# Refining a minibinder against a proteasome activator domain

The target is the Proteasome activator complex subunit 4 C-terminal domain-containing protein from Rhabditida, possibly just one domain of it.

Target sequence: MILQILQSPCWWKSKVTMLWLMKVLVFSNLYVFATVREEIGQLLMGSLSECQLEIRQTAADTLSGLIQSSFFTVTPELLDAFNDRANSTDPIVRHGGVLSLSAIVLASPYSVPSYLPDVLMRLCRFASEKQPIRDTVKRTLSEFKRTHQDSWREHESQFNEDQLCVLRDLFVSPNYYV

Starting binder: QRRLSRREKRRILRPLRRARRRAARRLDDDDDDDDDDDDDGDGSMSSESLRIYFRFVDILIEILERSL

Backbone model:
Amino acid sequence: MILQILQSPCWWKSKVTMLWLMKVLVFSNLYVFATVREEIGQLLMGSLSECQLEIRQTAADTLSGLIQSSFFTVTPELLDAFNDRANSTDPIVRHGGVLSLSAIVLASPYSVPSYLPDVLMRLCRFASEKQPIRDTVKRTLSEFKRTHQDSWREHESQFNEDQLCVLRDLFVSPNYYV
Amino acid sequence: QRRLSRREKRRILRPLRRARRRAARRLDDDDDDDDDDDDDGDGSMSSESLRIYFRFVDILIEILERSL
């Protein structure tokens, strides 16, 4: 129960619950939250840099939901910021960046917006990274496959030949990482 | 698209206000010295992480109050 967790002395569990609640409340109250959109974005970026893994993962889920609801817009500047974080020397910041790219992919089930092929190619570059990044990439690509395979003929027109080659390899051979 | 009822919002507000007070107290005591965070057994939050936590709670409370 979310009310029990909010009362818990455990800070990271309470923050996880608050991130989930943020998603629910923004979806329910888009006009009211628009006045604090930039601050919510900054707080999510901070949460994606938290040392506690579950906080980073929940922040990414919240970000994905807010992109899917059009509370946040995917711009070239945002993509560049996420990519810069994904190439950070700090492994926590690096995972947060990869999670952010993942959030964009997961926000577009059953569709391929114009930026999505590029984001997918950026994610694929991290497929051989250390955990937890490798698992994040694997789960994101698996979910993309699941939500796009039934209409793949229609979706594939959004990709160039080099991109399709990369994706074909991933759809044929599932990877298991330890 | 799911809306929270007024009753659900009120039930969430009370523990949020309590969490805000707790975080504010912790921030006032933390001058980068780490002297109050070794008891809870589930890891400590840095001062920056705690400021982010406080701002989340504060925004959630403001929005719930405005939407009642």

Every structure and outcome here was computed, and none has been confirmed by experiment.

## The first helix and the target's W11

Step 1 set R22T against the starting binder, our initial template, and predicted binding was about equivalent. Arginine had hydrogen-bonded to the target's S8 backbone and rested against its W11. The threonine variant could not be placed reliably, so its contacts are unknown. The template stayed.

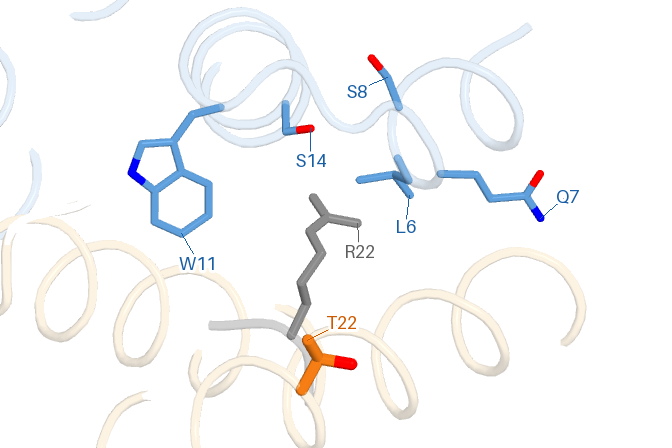
R22T near target L6, Q7, S8, W11 and S14, with the old side chain gray, the new one orange and target residues blue. Only one of the repeated predictions is pictured each time, with dashes for its possible hydrogen bonds; the text goes by what most predictions agree on, which may be fewer bonds.

Following R26K in step 2, the modelled complex was about equally stable. Both side chains are long and positive, and both only grazed the target's W11, which probably left little to gain or lose. R26 was kept.

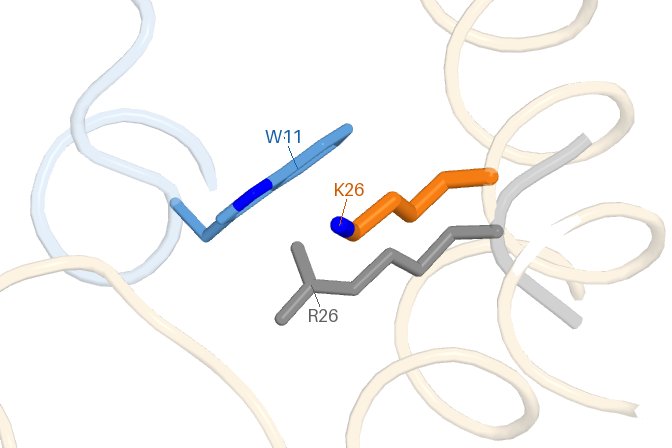
R26K beside target W11.

## The second helix, from L43 to V32 on the target

Put simply, F56Y in step 3 was predicted to make the binder stick more tightly. Phenylalanine in the second helix had nestled among the target's K15, L19, M22 and L43. Tyrosine kept a similar greasy seat while adding hydrogen bonds to target S47 and the backbone of L43 and L44. Its hydroxyl plausibly satisfied the polar edge of this pocket. Elsewhere, the first helix gained hydrogen bonds and binder Y53 lost its bond to target S14. This became the template.

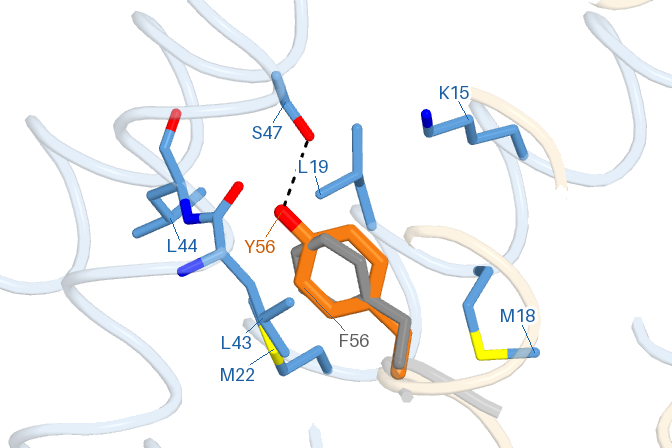
F56Y among target K15, M18, L19, M22, L43, L44 and S47.

For the R55E variant in step 4, predicted affinity fell sharply. Arginine had formed a salt bridge with the target's E39 and leaned on its L43. The variant had no dependable placement, but putting one acid beside another would likely turn attraction into repulsion. R55 stayed.

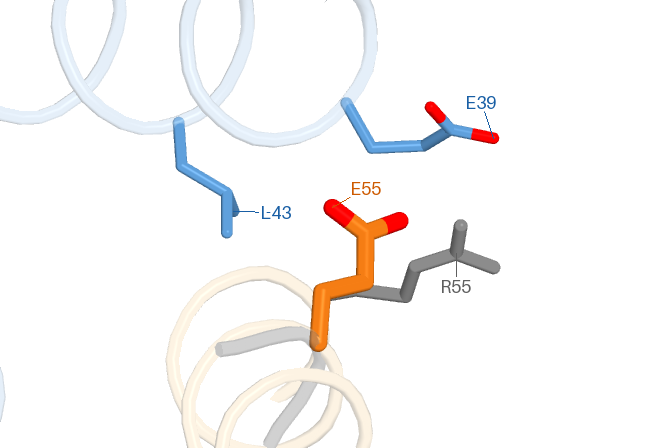
R55E with target E39 and L43.

Given S67A, the step 5 variant was expected to far surpass the template in binding. Either residue merely brushed the target's V32, so direct contact explains little. Alanine favors helices and may have steadied the end of this one. Binder Q1 and L68 now reached target N29, and Y53 regained its bond to target S14. S67A joined the template.

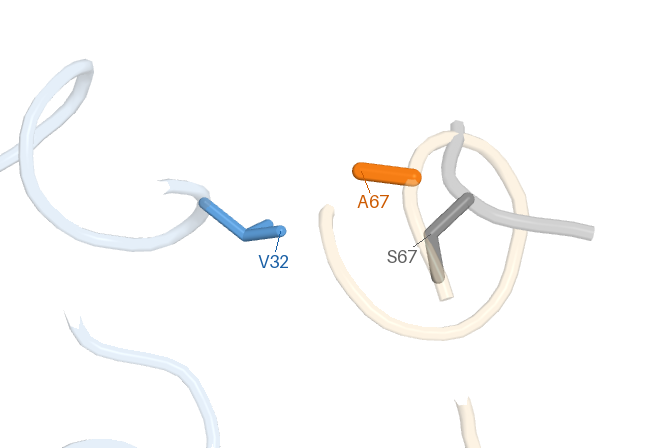
S67A beside target V32.

The predicted outcome for R2L+R18E+Y53H+Y56F in step 6 was a large loss. Binder R2 had been marginal and R18 had touched target Q7, while both tyrosines combined ring contacts with hydrogen bonds. Y56F undid step 3 and probably contributed, but the variant's position was uncertain and no substitution can take the blame alone. All were dropped.

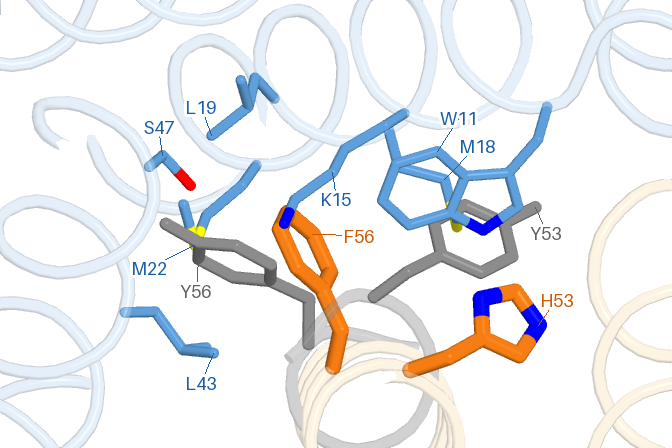
Y56F and Y53H with target W11, K15, M18, L19, M22, L43 and S47.

Step 7 compared I63L with the template, and predicted binding was much weaker. Isoleucine, late in the second helix, had lain against the target's V32 and F33. Leucine is just as greasy but branches farther from the backbone, a shape that may have fitted poorly with these particular neighbors. No trustworthy arrangement emerged, and I63 stayed.

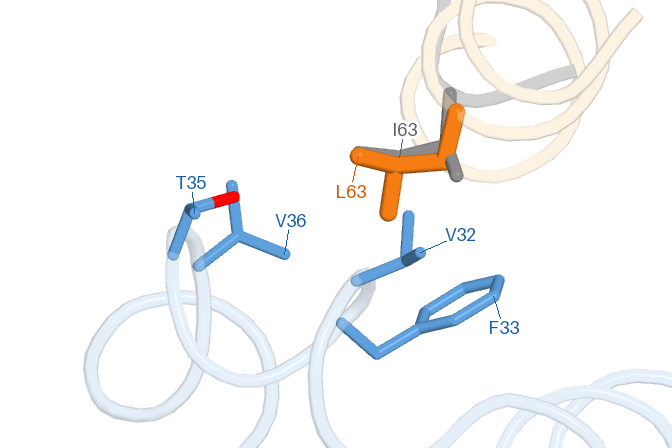
I63L near target V32, F33, T35 and V36.

Following R11W+V57A+I59N+L60Y in step 8, the modelled complex was far less stable. Binder R11 had touched target M1, and V57 had skimmed M18. I59 had met the target's V36 and E39, while L60 sat among its M18, L21, M22 and F33. Polar asparagine and bulky tyrosine could each disturb that largely nonpolar face, though the unresolved complex could not confirm it. The set was discarded.

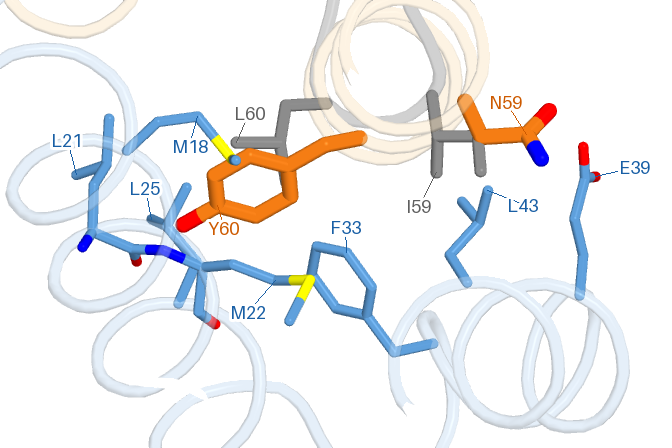
L60Y and I59N, overlaid on the earlier design's pose, with target M18, L21, M22, L25, F33, E39 and L43.

In step 9, Y53F was predicted to make the binder stick far less tightly. Tyrosine had lain against the target's W11, S14, K15 and M18, hydrogen-bonding to S14. Phenylalanine lacks only the hydroxyl, and the variant found no convincing placement. That group seems to matter, although step 3 improved while losing the same bond. Y53 remained.

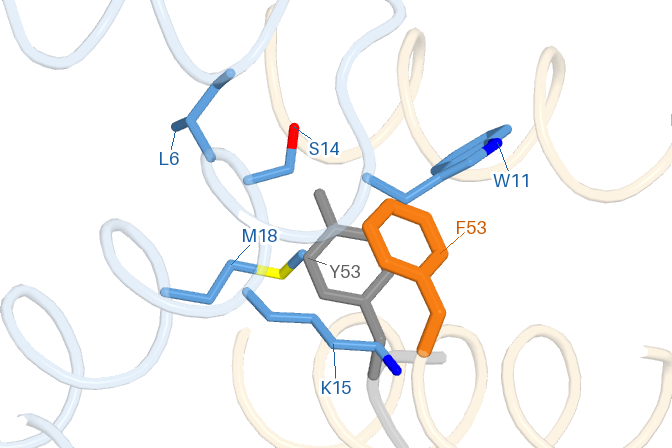
Y53F among target L6, W11, S14, K15 and M18.

## Position 19 and the neighboring helix

For L4A+A19L+I59F+L60T in step 10, predicted affinity dropped steeply. Binder L4 had only glanced off target L25, and A19 off L6 and Q7. On the second helix, phenylalanine added bulk at 59 while threonine removed nonpolar surface at 60. Either might spoil the fit, but the geometry was too uncertain to tell. The template stood.

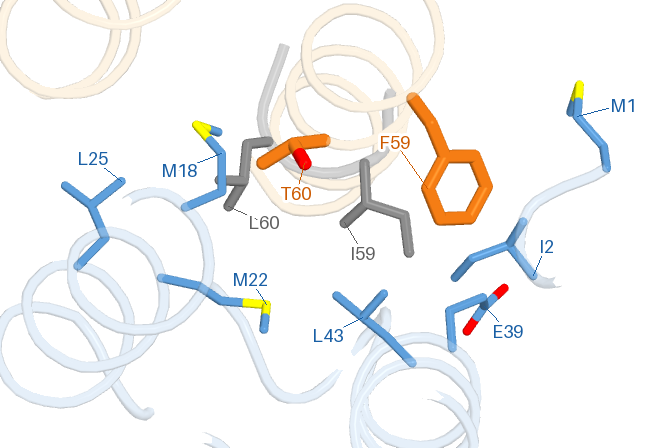
L60T and I59F with target M1, I2, M18, M22, L25, E39 and L43.

Given R11Q+A19P+I59D+L68F, the step 11 variant was expected to bind far worse than the template. Proline tends to break helices, and aspartate at 59 would face the target's acidic E39. The substitutions also replaced R11, next to target M1, and L68, next to target N29 and V32. With no reliable complex, these remain suspects only. None was kept.

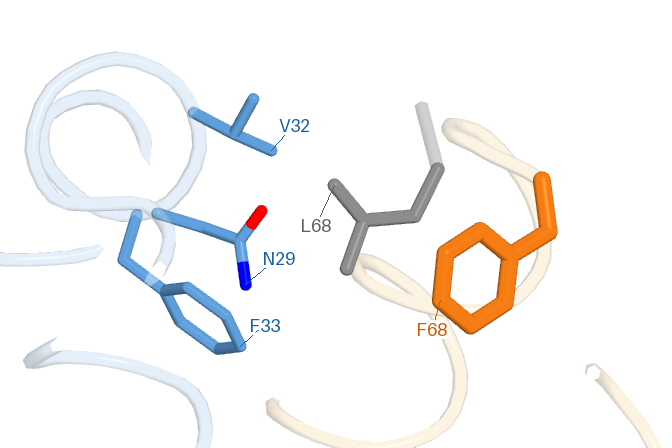
L68F, overlaid on the earlier design's pose, with target N29, V32 and F33.

The computed binding outcome for A19M in step 12 was a heavy loss. Alanine in the first helix had made only faint contact with the target's L6 and Q7, and the methionine variant could not be positioned with confidence. Perhaps there was little room here, which would also fit the leucine and proline variants. A19 stayed.

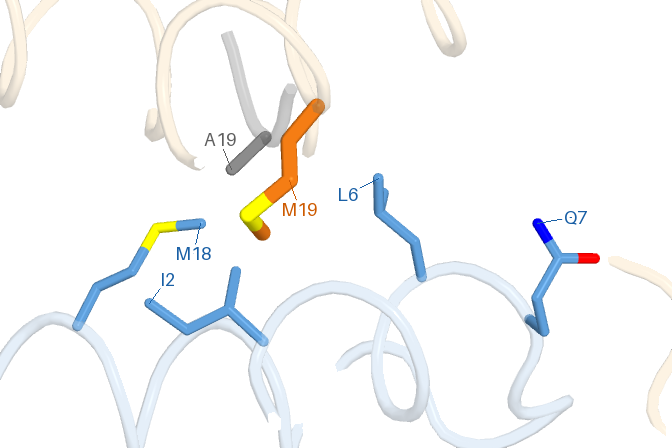
A19M near target I2, L6, Q7 and M18.

## The binder's C-terminal end

Step 13 weighed I63V against the template, and predicted binding was weaker. The smaller valine still touched the target's V32 and F33 and added V36. Binder L60 and R66 gained contacts too, but Q1, I12 and Y53 lost theirs with target N29, L21 and S14, respectively. The contacts give no clear cause, and I63 was retained.

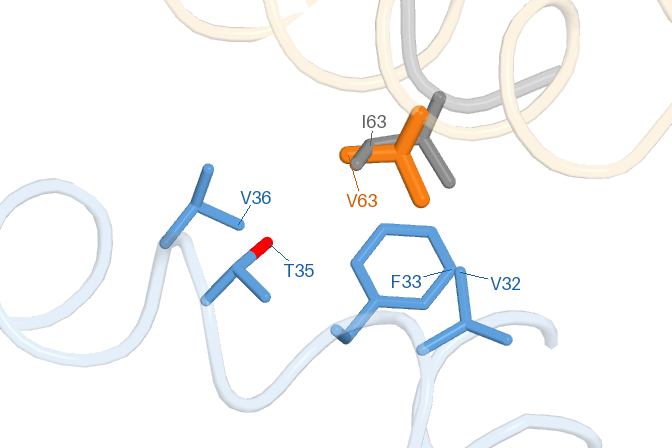
I63V with target V32, F33, T35 and V36.

Following L68A in step 14, the modelled complex was much less stable. The terminal leucine had covered the target's N29 and V32, whereas alanine made no lasting contact, presumably being too short. Binder Q1 also let go of target N29, although I12 picked up target L25. L68 stayed.

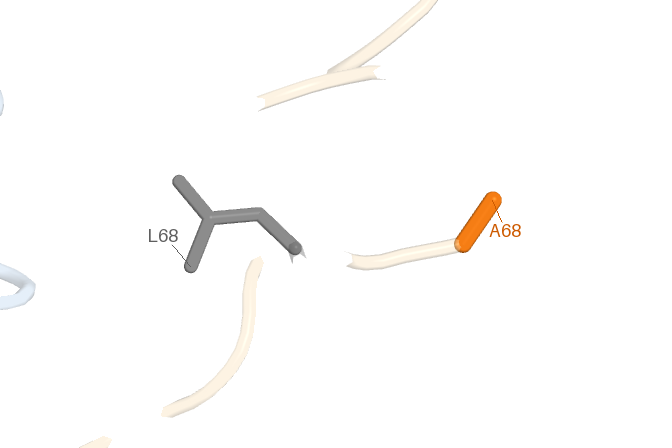
L68A, with the old binder overlaid on the new pose and no target residue near enough to draw.

Put simply, R66M in step 15 was predicted to loosen the binder's grip greatly. Arginine, near the end of the second helix, had no steady partner on the target, and the variant's placement was unreliable. The contacts do not explain this result. The template was unchanged.

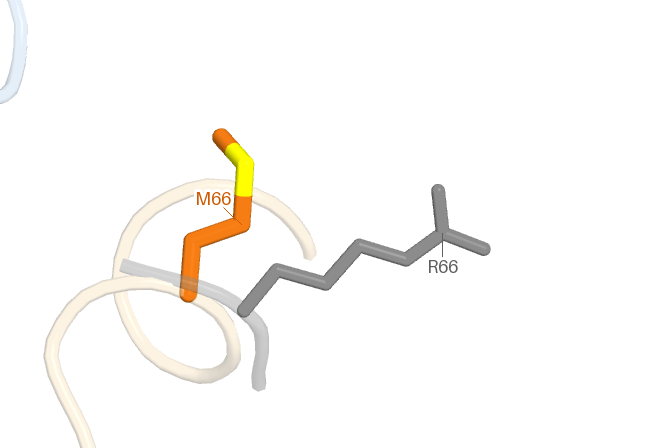
R66M, with no target residue near enough to draw.

## The face along the target's M22 and F33

For P15V+I59L+I63L+R66M in step 16, predicted affinity rose. The binder shifted on the target. L59 traded the target's V36 for I40 and L43 while staying by E39, and L63 traded V32 for M22 while keeping F33. M66 now covered the target's V32, F33 and V36. In the first helix, V15 touched target Q7, without the backbone hydrogen bond seen with proline. Binder L4 and K9 also settled against target L25.

I63L and R66M had each fared badly alone, so their value evidently depended on context. Perhaps methionine filled the space that leucine vacated, but no substitution can be credited separately. All four entered the template.

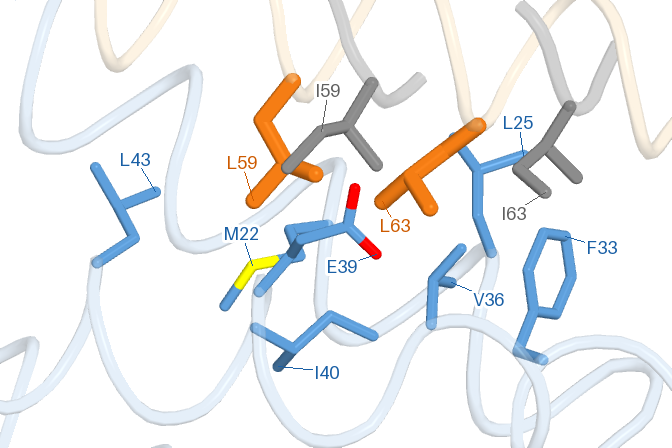
I63L and I59L with target M22, L25, F33, V36, E39, I40 and L43.

Given Q1A+L60Y+E62I+A67M, the step 17 variant was expected to fall far short of the template in binding. Binder Q1 had no steady contact, and E62 sat near the like-charged target E39, so removing that acid might have helped. However, tyrosine may have crowded L60's site among target M18, L21 and M22, and methionine enlarged a residue that just reached target L25 and F33. The complex was too uncertain to separate these effects, and the set was dropped.

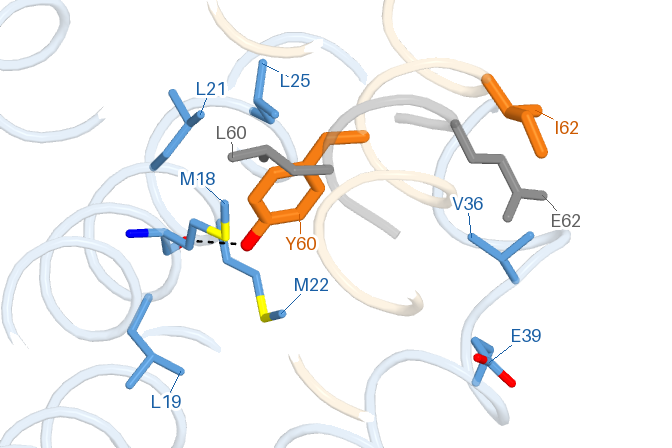
L60Y and E62I with target M18, L19, L21, M22, L25, V36 and E39.

The predicted outcome for L16M+R55L+L63Q+A67M in step 18 was a large loss. Binder L16 had touched target L6, and R55 by now only grazed target L43. Glutamine at 63 brought a polar group to the target's greasy M22 and F33, while A67 again grew. Either could have hurt, but no credible placement emerged to show it. The template held.

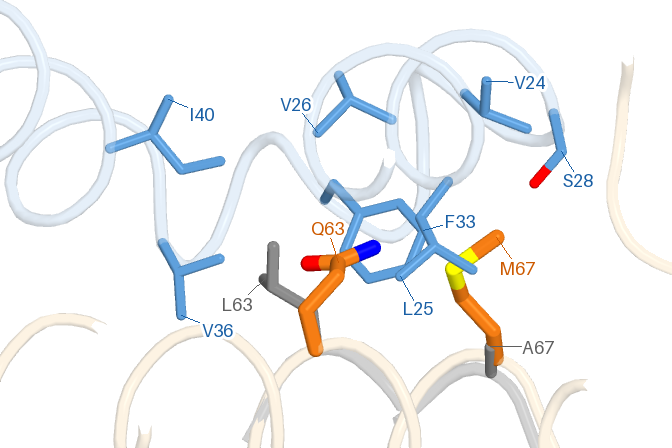
L63Q and A67M, overlaid on the earlier design's pose, with target V24, L25, V26, S28, F33, V36 and I40.

## What this target wants

The best design came from step 16 and carried P15V+F56Y+I59L+I63L+R66M+S67A. It was predicted to bind far better than the start, with a confidently modelled interface.

Final binder: QRRLSRREKRRILRVLRRARRRAARRLDDDDDDDDDDDDDGDGSMSSESLRIYFRYVDLLIELLEMAL

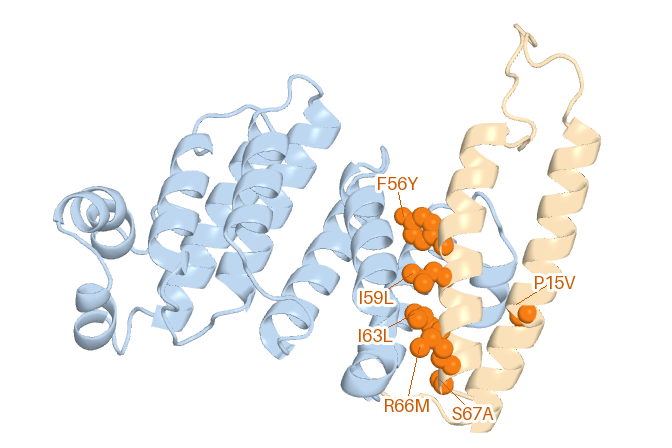
The final complex, with the target pale blue, the binder pale orange and side chains that differ from the start as orange spheres.

The predictions favor a mostly nonpolar second helix lying across the target's M18, L21, M22, L25, F33 and L43. On the binder, that means tyrosine at 56, whose hydroxyl ended up bonding to target S47 and E50, and tyrosine at 53. It also means leucine at 60, with L59, L63 and M66 taken as a group alongside V15. First-helix I12 and L16 add greasy contacts with target L21 and L6.

They also favor small alanines at binder positions 19 and 67, and leucine over alanine at 68, at least before the shift. They argue against an acid at 55, near the target's E39. Polar or aromatic replacements at 59 and 60 look risky too, though these were tested only in combinations.